# Paired mutations in an antibody Fv against a DUF6894 protein

The target was a DUF6894 domain-containing protein from Rhizobiaceae.

Target sequence: MSRYYFDLRNGDGPLRDEHGIEIGTRSDIVHEVTKILVGLASDELPTTDRATISVKVRDEDGKVLSVSTLFFRHEWIDVR

Starting Fv, with heavy (HC) and light (LC) chains each numbered sequentially: VH: QVQLVQSGAEVKKPGSSVKVSCKASGGTSSIKSSHWVRQAPGQGLEWMGEIFFRSGTADYNQRFKGRVTITADESTSTAYMELSSLRSEDTAVYYCAREDPDIFYLAFDIWGQGTLVTVSS VL: DIVMTQTPLSLSVTPGQPASISCRSSQSFDEGDRDNRVHWYLQKPGQSPQLLIYELSNRFSGVPDRFSGSGSGTDFTLKISRVEAEDVGVYYCMQGDPNLPTFGQGTKLEIK

Predicted starting complex, target first:
Amino acid sequence: MSRYYFDLRNGDGPLRDEHGIEIGTRSDIVHEVTKILVGLASDELPTTDRATISVKVRDEDGKVLSVSTLFFRHEWIDVR
Amino acid sequence: QVQLVQSGAEVKKPGSSVKVSCKASGGTSSIKSSHWVRQAPGQGLEWMGEIFFRSGTADYNQRFKGRVTITADESTSTAYMELSSLRSEDTAVYYCAREDPDIFYLAFDIWGQGTLVTVSS
Amino acid sequence: DIVMTQTPLSLSVTPGQPASISCRSSQSFDEGDRDNRVHWYLQKPGQSPQLLIYELSNRFSGVPDRFSGSGSGTDFTLKISRVEAEDVGVYYCMQGDPNLPTFGQGTKLEIK
């Protein structure tokens, strides 16, 4: 078990995670990243045609382990 | 206010080593790592590596292939960069820098004043 | 390694005139927000570099609004709408990959 930090970036800019979560495995880290991305998308995507949501995972040292990005674009193609 | 203060200029002979210090002060709890960047005369900037204060673990640019050692003393908020087997090409200004904690992608918002290392016979 | 290539390498500008500096990456950053890893620094004569523009287009604290950044993919631009005497120095672009950050070779701005 170690503490990992999930920094966010979306349309409102960056948000540093000062709290963190105790997690035991890398697969549980990926699961947490996925939950965060889906949750943020649920809140943001209904209000926009375009969004970018990113999550950076840091360990207790501050070392970056991963960056995951969700990109959304909606475009009507039947104009005319 | 976070500040980074480096040790003074050095003149070294080829084949010797140099150790440059970088002391952080003023709100140092926001500093998790220290980065090192060098600038040869009339040249651009080159990242050398970083040290994580808590673990003492360092990551290096492969271009320096075992000649650079970066260490830290967390209790004094001081990082050190040692470059061995000095050559005339190592004449440069050496900077320490802080990663901005609020910028998602790596960016250096606070830099030390630089330390000139001159390697000559 | 991701190579950042700046053009021009030197620029001489009449005060009050615009300036534009180009930075090209060897790899595309066109997926998601990956182009937000591009930052710009100014190194004034005799000084350490200072952060100017972060994450493509955001002005760092205290940076005048005459500075702007833009770009996507492989092509990134720093613009100064009206150059002033205090703008002299060397401008560097940087890509902020935490594994190996890399800088452009620099663009020297002078006042003519």

All structures and mutation effects were predicted by computation rather than measured.

## Trial 1: HC Pro101 to Glu, HC Tyr105 to Trp

In CDR-H3, HC Pro101 lay against target Arg16 and formed a backbone hydrogen bond with it, whereas HC Tyr105 had no consistent contact. The predicted effect was positive, and this variant became the template. Glu101 kept both interactions and added a salt bridge to Arg16, while the larger ring of Trp105 reached target Val67. Charge pairing, hydrophobic burial or both may have contributed.

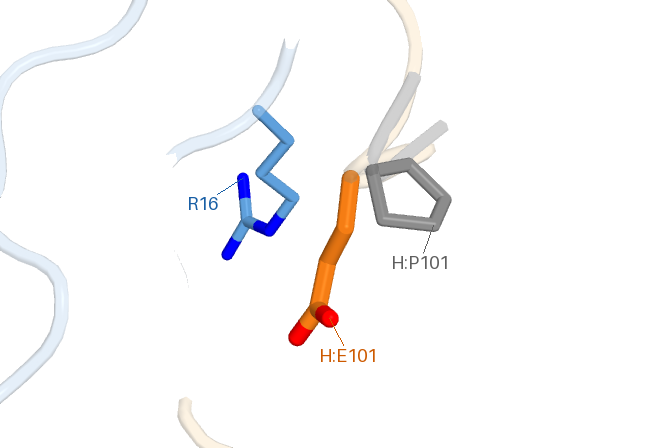
HC Pro101 to Glu beside target Arg16, with the old side chain gray, the new one orange and the target blue. Only one of the repeated predictions is pictured each time, with dashes for its possible hydrogen bonds; only those that persist from model to model count as bonds in the text.

## Trial 2: HC Ser55 to Asn, LC Glu31 to His

HC Ser55 (CDR-H2) hydrogen-bonded to target Asp61, and LC Glu31 (CDR-L1) grazed target Phe71. The pair was predicted to destabilize the complex greatly. No reliable binding mode emerged, so loss of the serine hydrogen bond was only a possible cause.

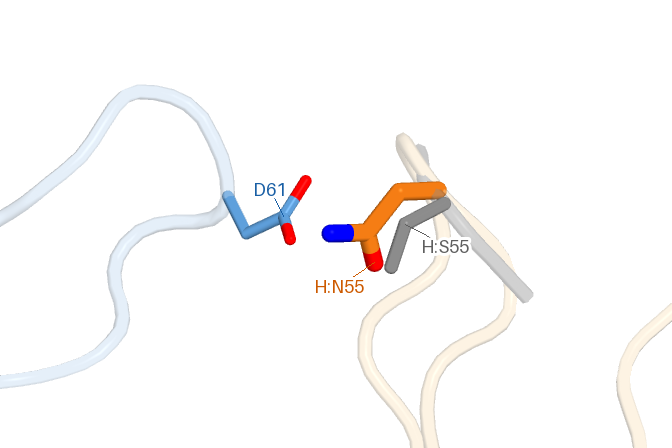
HC Ser55 to Asn, overlaid on the template near target Asp61.

## Trial 3: HC Ser55 to Thr, HC Trp105 to Ala

These mutations replaced the serine bonded to target Asp61 and the tryptophan resting on target Val67. The variant was a much poorer predicted binder and could not be placed with confidence. Threonine retains a hydroxyl but adds a branch, and alanine lacks the ring surface; either change could have been costly.

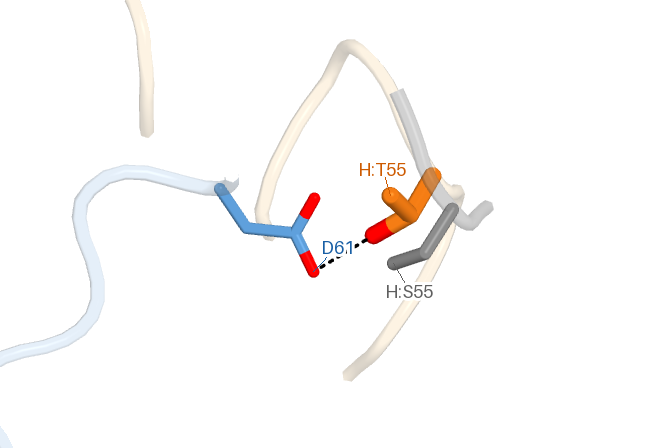
HC Ser55 to Thr beside target Asp61.

## Trial 4: HC Ser55 to Asn, HC Glu101 to Lys

In the template, HC Ser55 engaged target Asp61 and HC Glu101 paired with target Arg16. The predicted effect was strongly negative. The Fv adopted a different pose, in which Asn55 hydrogen-bonded to the backbone of target Pro14 and Lys101 had no persistent partner. Repulsion between lysine and Arg16 plausibly disfavored the original arrangement, although Asn55 may also have mattered.

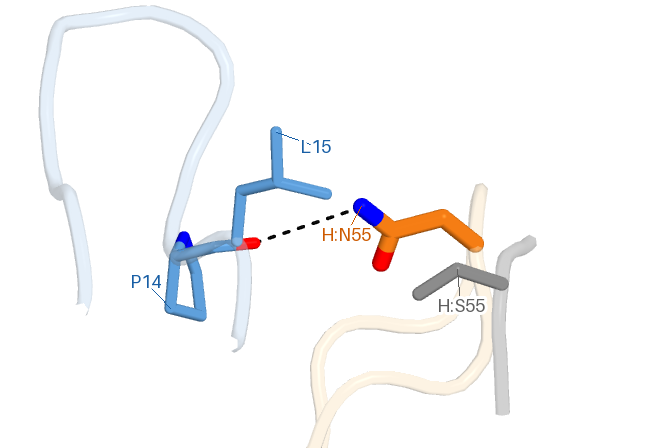
HC Ser55 to Asn near target Pro14 and Leu15, with the template overlaid on the variant.

## Trial 5: HC Trp105 to Tyr, LC Pro101 to Ile

HC Trp105, which contacted target Val67, reverted to tyrosine, while LC Pro101 (CDR-L3), which had no regular target contact, became isoleucine. Predicted binding fell sharply, leaving the pose uncertain. The smaller ring may have lost Val67, or the proline may have been needed to shape its loop.

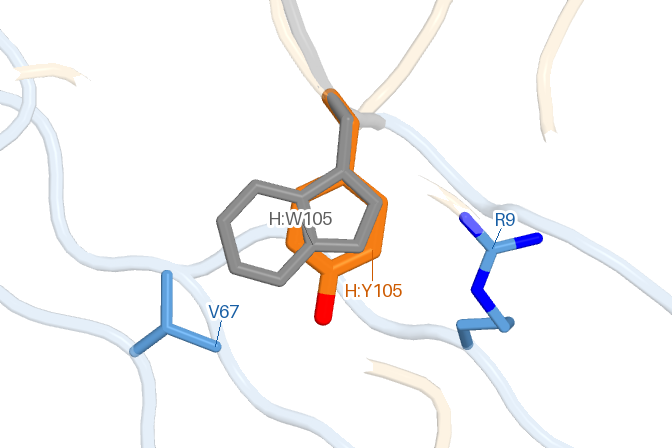
HC Trp105 to Tyr, overlaid on the template near target Arg9 and Val67.

## Trial 6: HC Ser55 to Glu, HC Thr57 to Arg

Both CDR-H2 residues faced target Asp61, Ser55 through a hydrogen bond and Thr57 through a marginal contact. Predicted binding was essentially unchanged, and the template was retained.

Arg57 formed salt bridges with target Asp59 and Asp61 but lay against the like-charged target Lys63, while Glu55 brought its own negative charge close to Asp61. LC Asp33 also lost its contacts with target Arg9 and Ser54. The gains and penalties apparently cancelled.

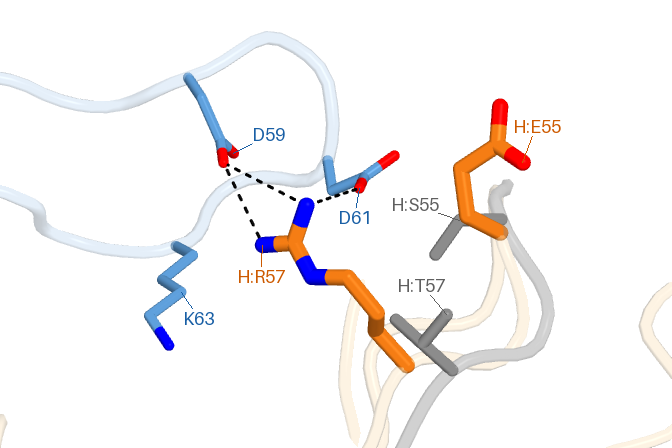
HC Thr57 to Arg and HC Ser55 to Glu with target Asp59, Asp61 and Lys63.

## Trial 7: HC Trp105 to Asp, LC Asp33 to Lys

HC Trp105 covered target Val67, while LC Asp33 (CDR-L1) formed a salt bridge with target Arg9 and touched target Ser54. The variant was a poorer predicted binder. Neither new residue maintained a target contact, probably because aspartate is ill suited to a hydrophobic valine and lysine is repelled by arginine.

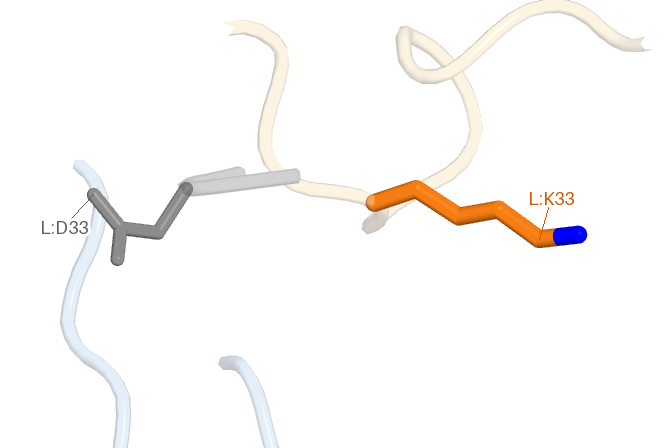
LC Asp33 to Lys, with the template overlaid on the variant and no target residue close enough to draw.

## Trial 8: HC Glu101 to Pro, HC Asp102 to Asn

HC Glu101 held target Arg16 through packing, a backbone hydrogen bond and a salt bridge; HC Asp102 only brushed target Pro14 and Arg16. The mutations were predicted to stabilize the complex, and both were carried forward.

Pro101 kept the packing and backbone bond, showing that the salt bridge was dispensable here. Asn102 remained peripheral, and LC Asp33 lost its packing against target Ser54. The contacts did not explain the gain, though a stiffer or less acidic loop might.

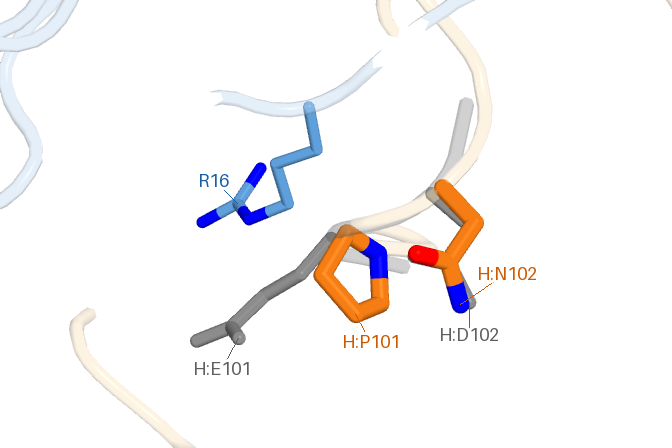
HC Glu101 to Pro and HC Asp102 to Asn beside target Arg16.

## Trial 9: HC Arg54 to Phe, HC Pro101 to Asp

HC Arg54 (CDR-H2) formed salt bridges with target Glu60 and Asp61, and HC Pro101 sat against target Arg16. A large negative effect was predicted, with no dependable pose. Phenylalanine cannot pair with the acidic target loop, which offered a likely explanation, but the removal of proline could not be discounted.

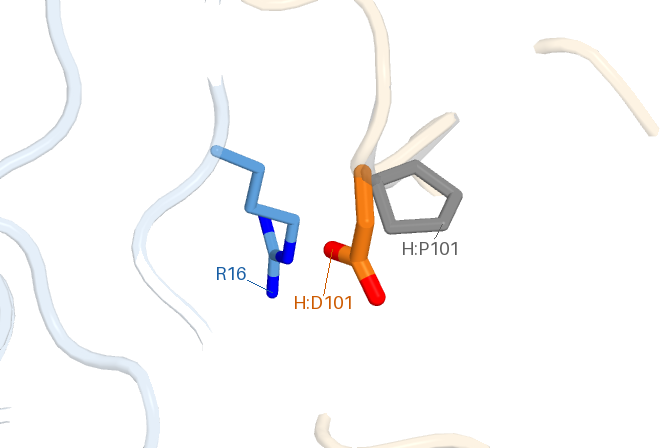
HC Pro101 to Asp, overlaid on the template near target Arg16.

## Trial 10: HC Arg54 to Tyr, HC Ser55 to Asn

HC Arg54 bridged target Glu60 and Asp61, whereas HC Ser55 only skimmed Asp61 in this template. The result was a far poorer predicted binder whose placement was unresolved. Loss of the positive charge was again a plausible cause, although Asn55 had also appeared in strongly disfavored variants that kept Arg54.

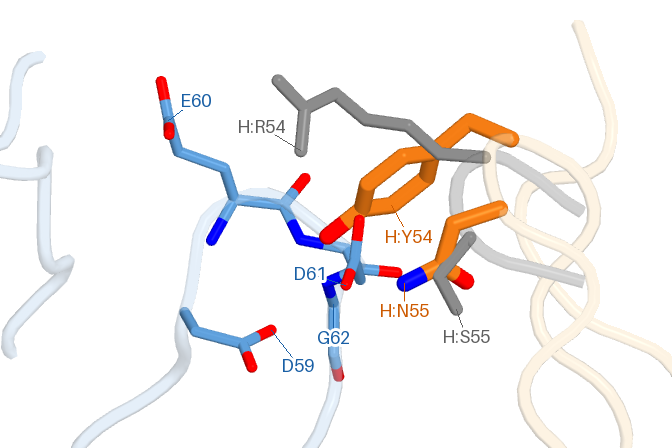
HC Arg54 to Tyr and HC Ser55 to Asn, overlaid on the template near target Asp59, Glu60, Asp61 and Gly62.

## Trial 11: HC Phe104 to Tyr, LC Glu55 to Gln

HC Phe104 (CDR-H3) nestled among target strand residues Asp7, Leu8, Arg9, Ser54, Val55, Lys56 and Val67, with a backbone hydrogen bond to Lys56. LC Glu55 (CDR-L2) lightly touched target Arg9. Together, the mutations were predicted to destabilize the complex severely, and no clear pose remained. The closely surrounded ring may have had no room for a hydroxyl, and glutamine removed a negative charge near Arg9.

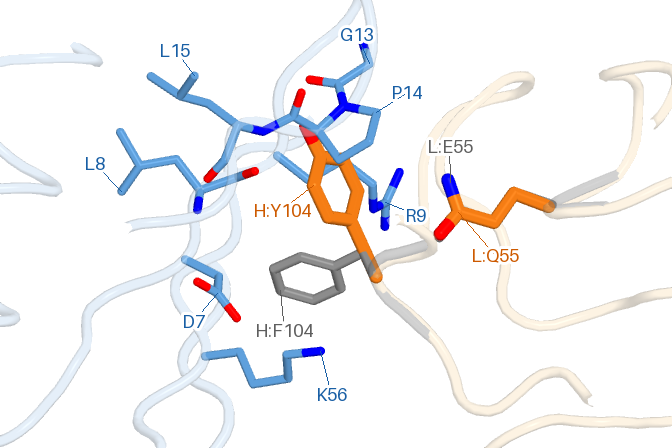
HC Phe104 to Tyr and LC Glu55 to Gln, overlaid on the template near target residues including Asp7, Leu8, Arg9 and Lys56.

## Trial 12: HC Phe52 to Leu, HC Ser55 to Phe

HC Phe52 (CDR-H2) lay across target Asp61, Gly62 and Lys63, with HC Ser55 at the edge of Asp61. The predicted effect was strongly negative, and the interface could not be modelled reliably. A flat ring may fit this glycine-containing loop better than branched leucine, while Phe55 may have put a nonpolar group beside a carboxylate.

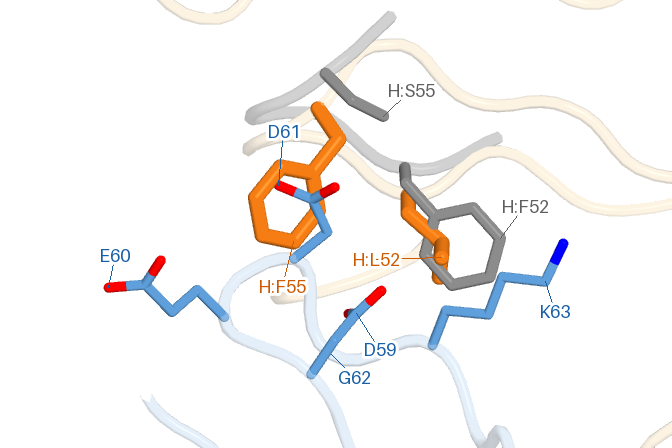
HC Phe52 to Leu and HC Ser55 to Phe, overlaid on the template near target Asp59 through Lys63.

## Trial 13: HC Asp59 to Leu, LC Arg34 to Lys

HC Asp59 (CDR-H2) formed a salt bridge with target Lys63; LC Arg34 (CDR-L1) had no lasting target contact. This pair gave a poorer predicted binder. Leu59 scarcely reached Lys63 and Lys34 remained unengaged, although LC Asp33 gained a hydrogen bond to target Ser54. The missing salt bridge was the simplest explanation, but it was not tested alone.

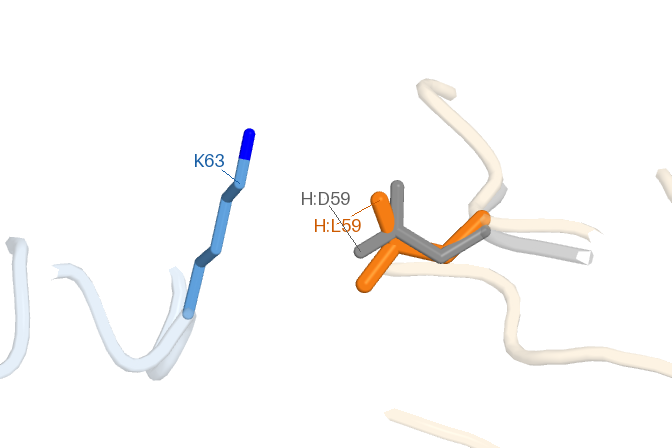
HC Asp59 to Leu beside target Lys63.

## Trial 14: HC Asp59 to Trp, HC Trp105 to Phe

The partners of target Lys63 and Val67, respectively, were replaced together. Substantial destabilization was predicted, without a trustworthy pose. Trp59 would have exchanged a charge pair for bulk, and Phe105 may have covered Val67 less fully.

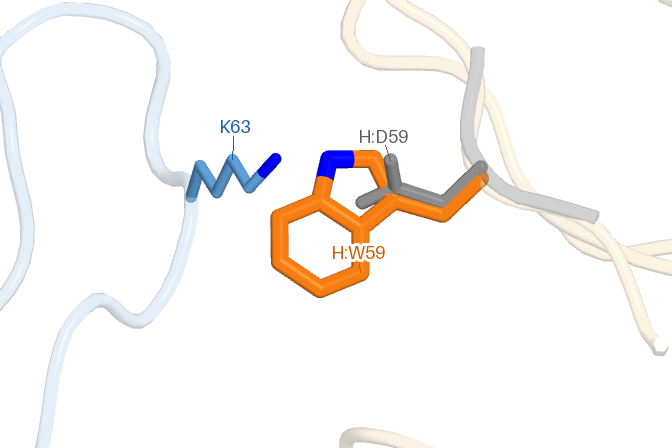
HC Asp59 to Trp, overlaid on the template near target Lys63.

## Trial 15: LC Gly32 to Phe, LC Pro98 to Tyr

LC Gly32 (CDR-L1) made faint contact with target Thr52 and Thr69, and LC Pro98 (CDR-L3) rested on target Val64. The predicted effect was positive, and both mutations entered the template.

Phe32 packed against target Phe71. Tyr98 retained Val64 and added packing and a hydrogen bond with target Lys56, while HC Phe104 lost its contact with target Asp7. The aromatic side chains probably helped by extending the LC interface, though their contributions were not separated.

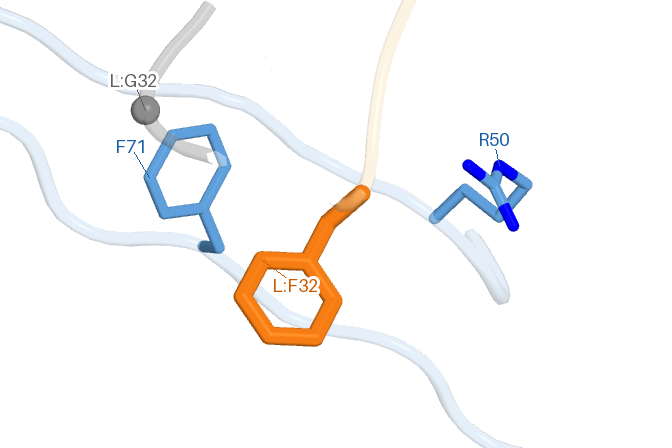
LC Gly32 to Phe near target Arg50 and Phe71, with the preceding template overlaid on the variant.

## Trial 16: HC Phe104 to Ser, LC Tyr98 to Trp

HC Phe104 spanned the target strands at Leu8, Arg9, Ser54 through Lys56, and Val67, while LC Tyr98 engaged target Lys56 and Val64. The variant was a much poorer predicted binder with no well-defined orientation. Serine probably left the phenylalanine site unfilled, and tryptophan lacked the hydroxyl suited to bonding with Lys56.

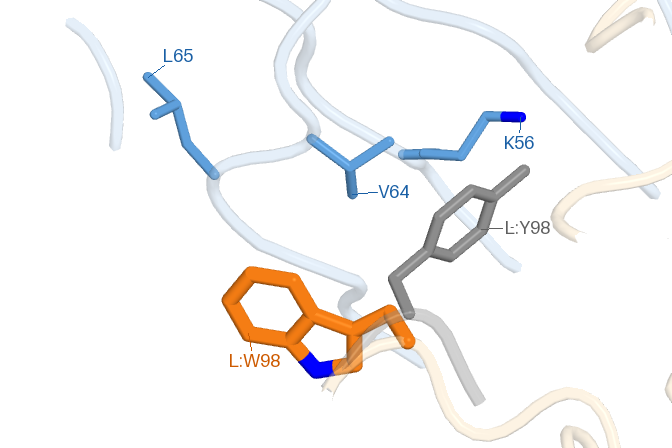
LC Tyr98 to Trp, overlaid on the template near target Lys56, Val64 and Leu65.

## Trial 17: HC Phe52 to Asn, HC Phe104 to His

HC Phe52 covered the target loop from Asp61 through Lys63, and HC Phe104 occupied the strand site around target Val55. Replacing both had a large negative predicted effect.

The Fv shifted to another pose. Asn52 lay along target Asp12, Gly13 and Pro14, hydrogen-bonding to the backbone there. His104 packed against target Phe71 and Arg73, with backbone-mediated hydrogen bonds to target Thr52 and Phe72. These contacts apparently could not replace the nonpolar packing of the phenyl rings.

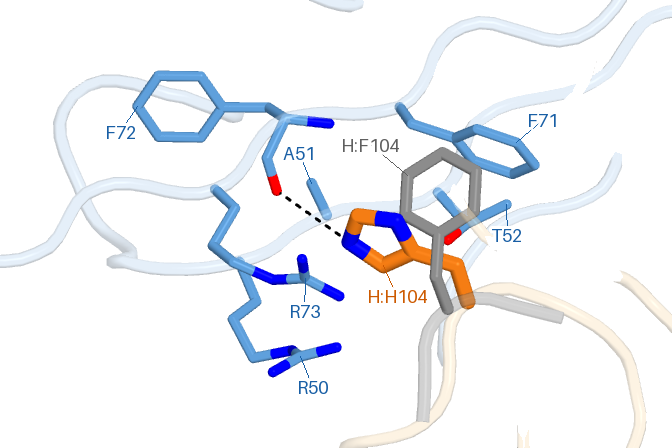
HC Phe104 to His near target residues including Thr52, Phe71, Phe72 and Arg73, with the template overlaid on the variant.

## Final design and target preferences

The trial 15 variant ranked highest and was a far better predicted binder than the starting Fv. It carried HC Asp102 to Asn, HC Tyr105 to Trp, LC Gly32 to Phe and LC Pro98 to Tyr, and its interface was modelled with confidence.

Final sequence: VH: QVQLVQSGAEVKKPGSSVKVSCKASGGTSSIKSSHWVRQAPGQGLEWMGEIFFRSGTADYNQRFKGRVTITADESTSTAYMELSSLRSEDTAVYYCAREDPNIFWLAFDIWGQGTLVTVSS VL: DIVMTQTPLSLSVTPGQPASISCRSSQSFDEFDRDNRVHWYLQKPGQSPQLLIYELSNRFSGVPDRFSGSGSGTDFTLKISRVEAEDVGVYYCMQGDYNLPTFGQGTKLEIK

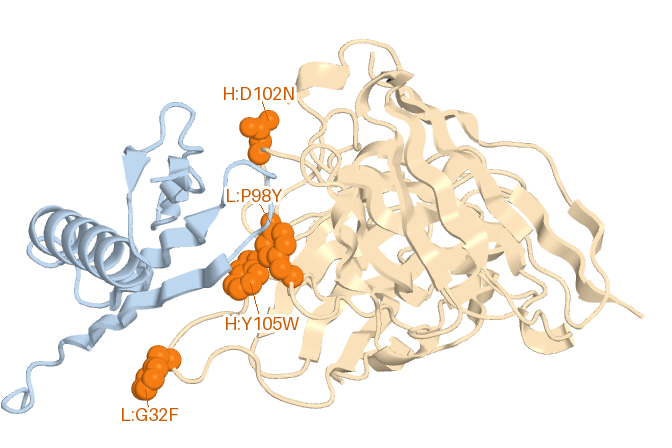
The final complex, with the target pale blue, the binder pale orange and side chains differing from the start as orange spheres.

Because mutations were paired, preferences at single positions remained inferences. The predictions favored an aromatic center, with HC Phe104 on the target strands and HC Trp105 on target Val67. Around it, they favored further rings: HC Phe52 over target Gly62, LC Phe32 against target Phe71, and LC Tyr98 at target Lys56 and Val64.

Complementary charges completed the preferred interface: HC Arg54 faced target Glu60 and Asp61, HC Asp59 faced target Lys63, and LC Glu55 faced target Arg9. Beside target Arg16, HC position 101 accepted glutamate or proline, with proline followed by Asn102 ranking best.

The predictions argued against smaller or more polar replacements for the HC aromatics, removal of the salt-bridging charges, and lysine at HC 101 or LC 33. Serine was the safest choice at HC 55, where only glutamate accompanied by HC Arg57 was substituted without a predicted loss of binding.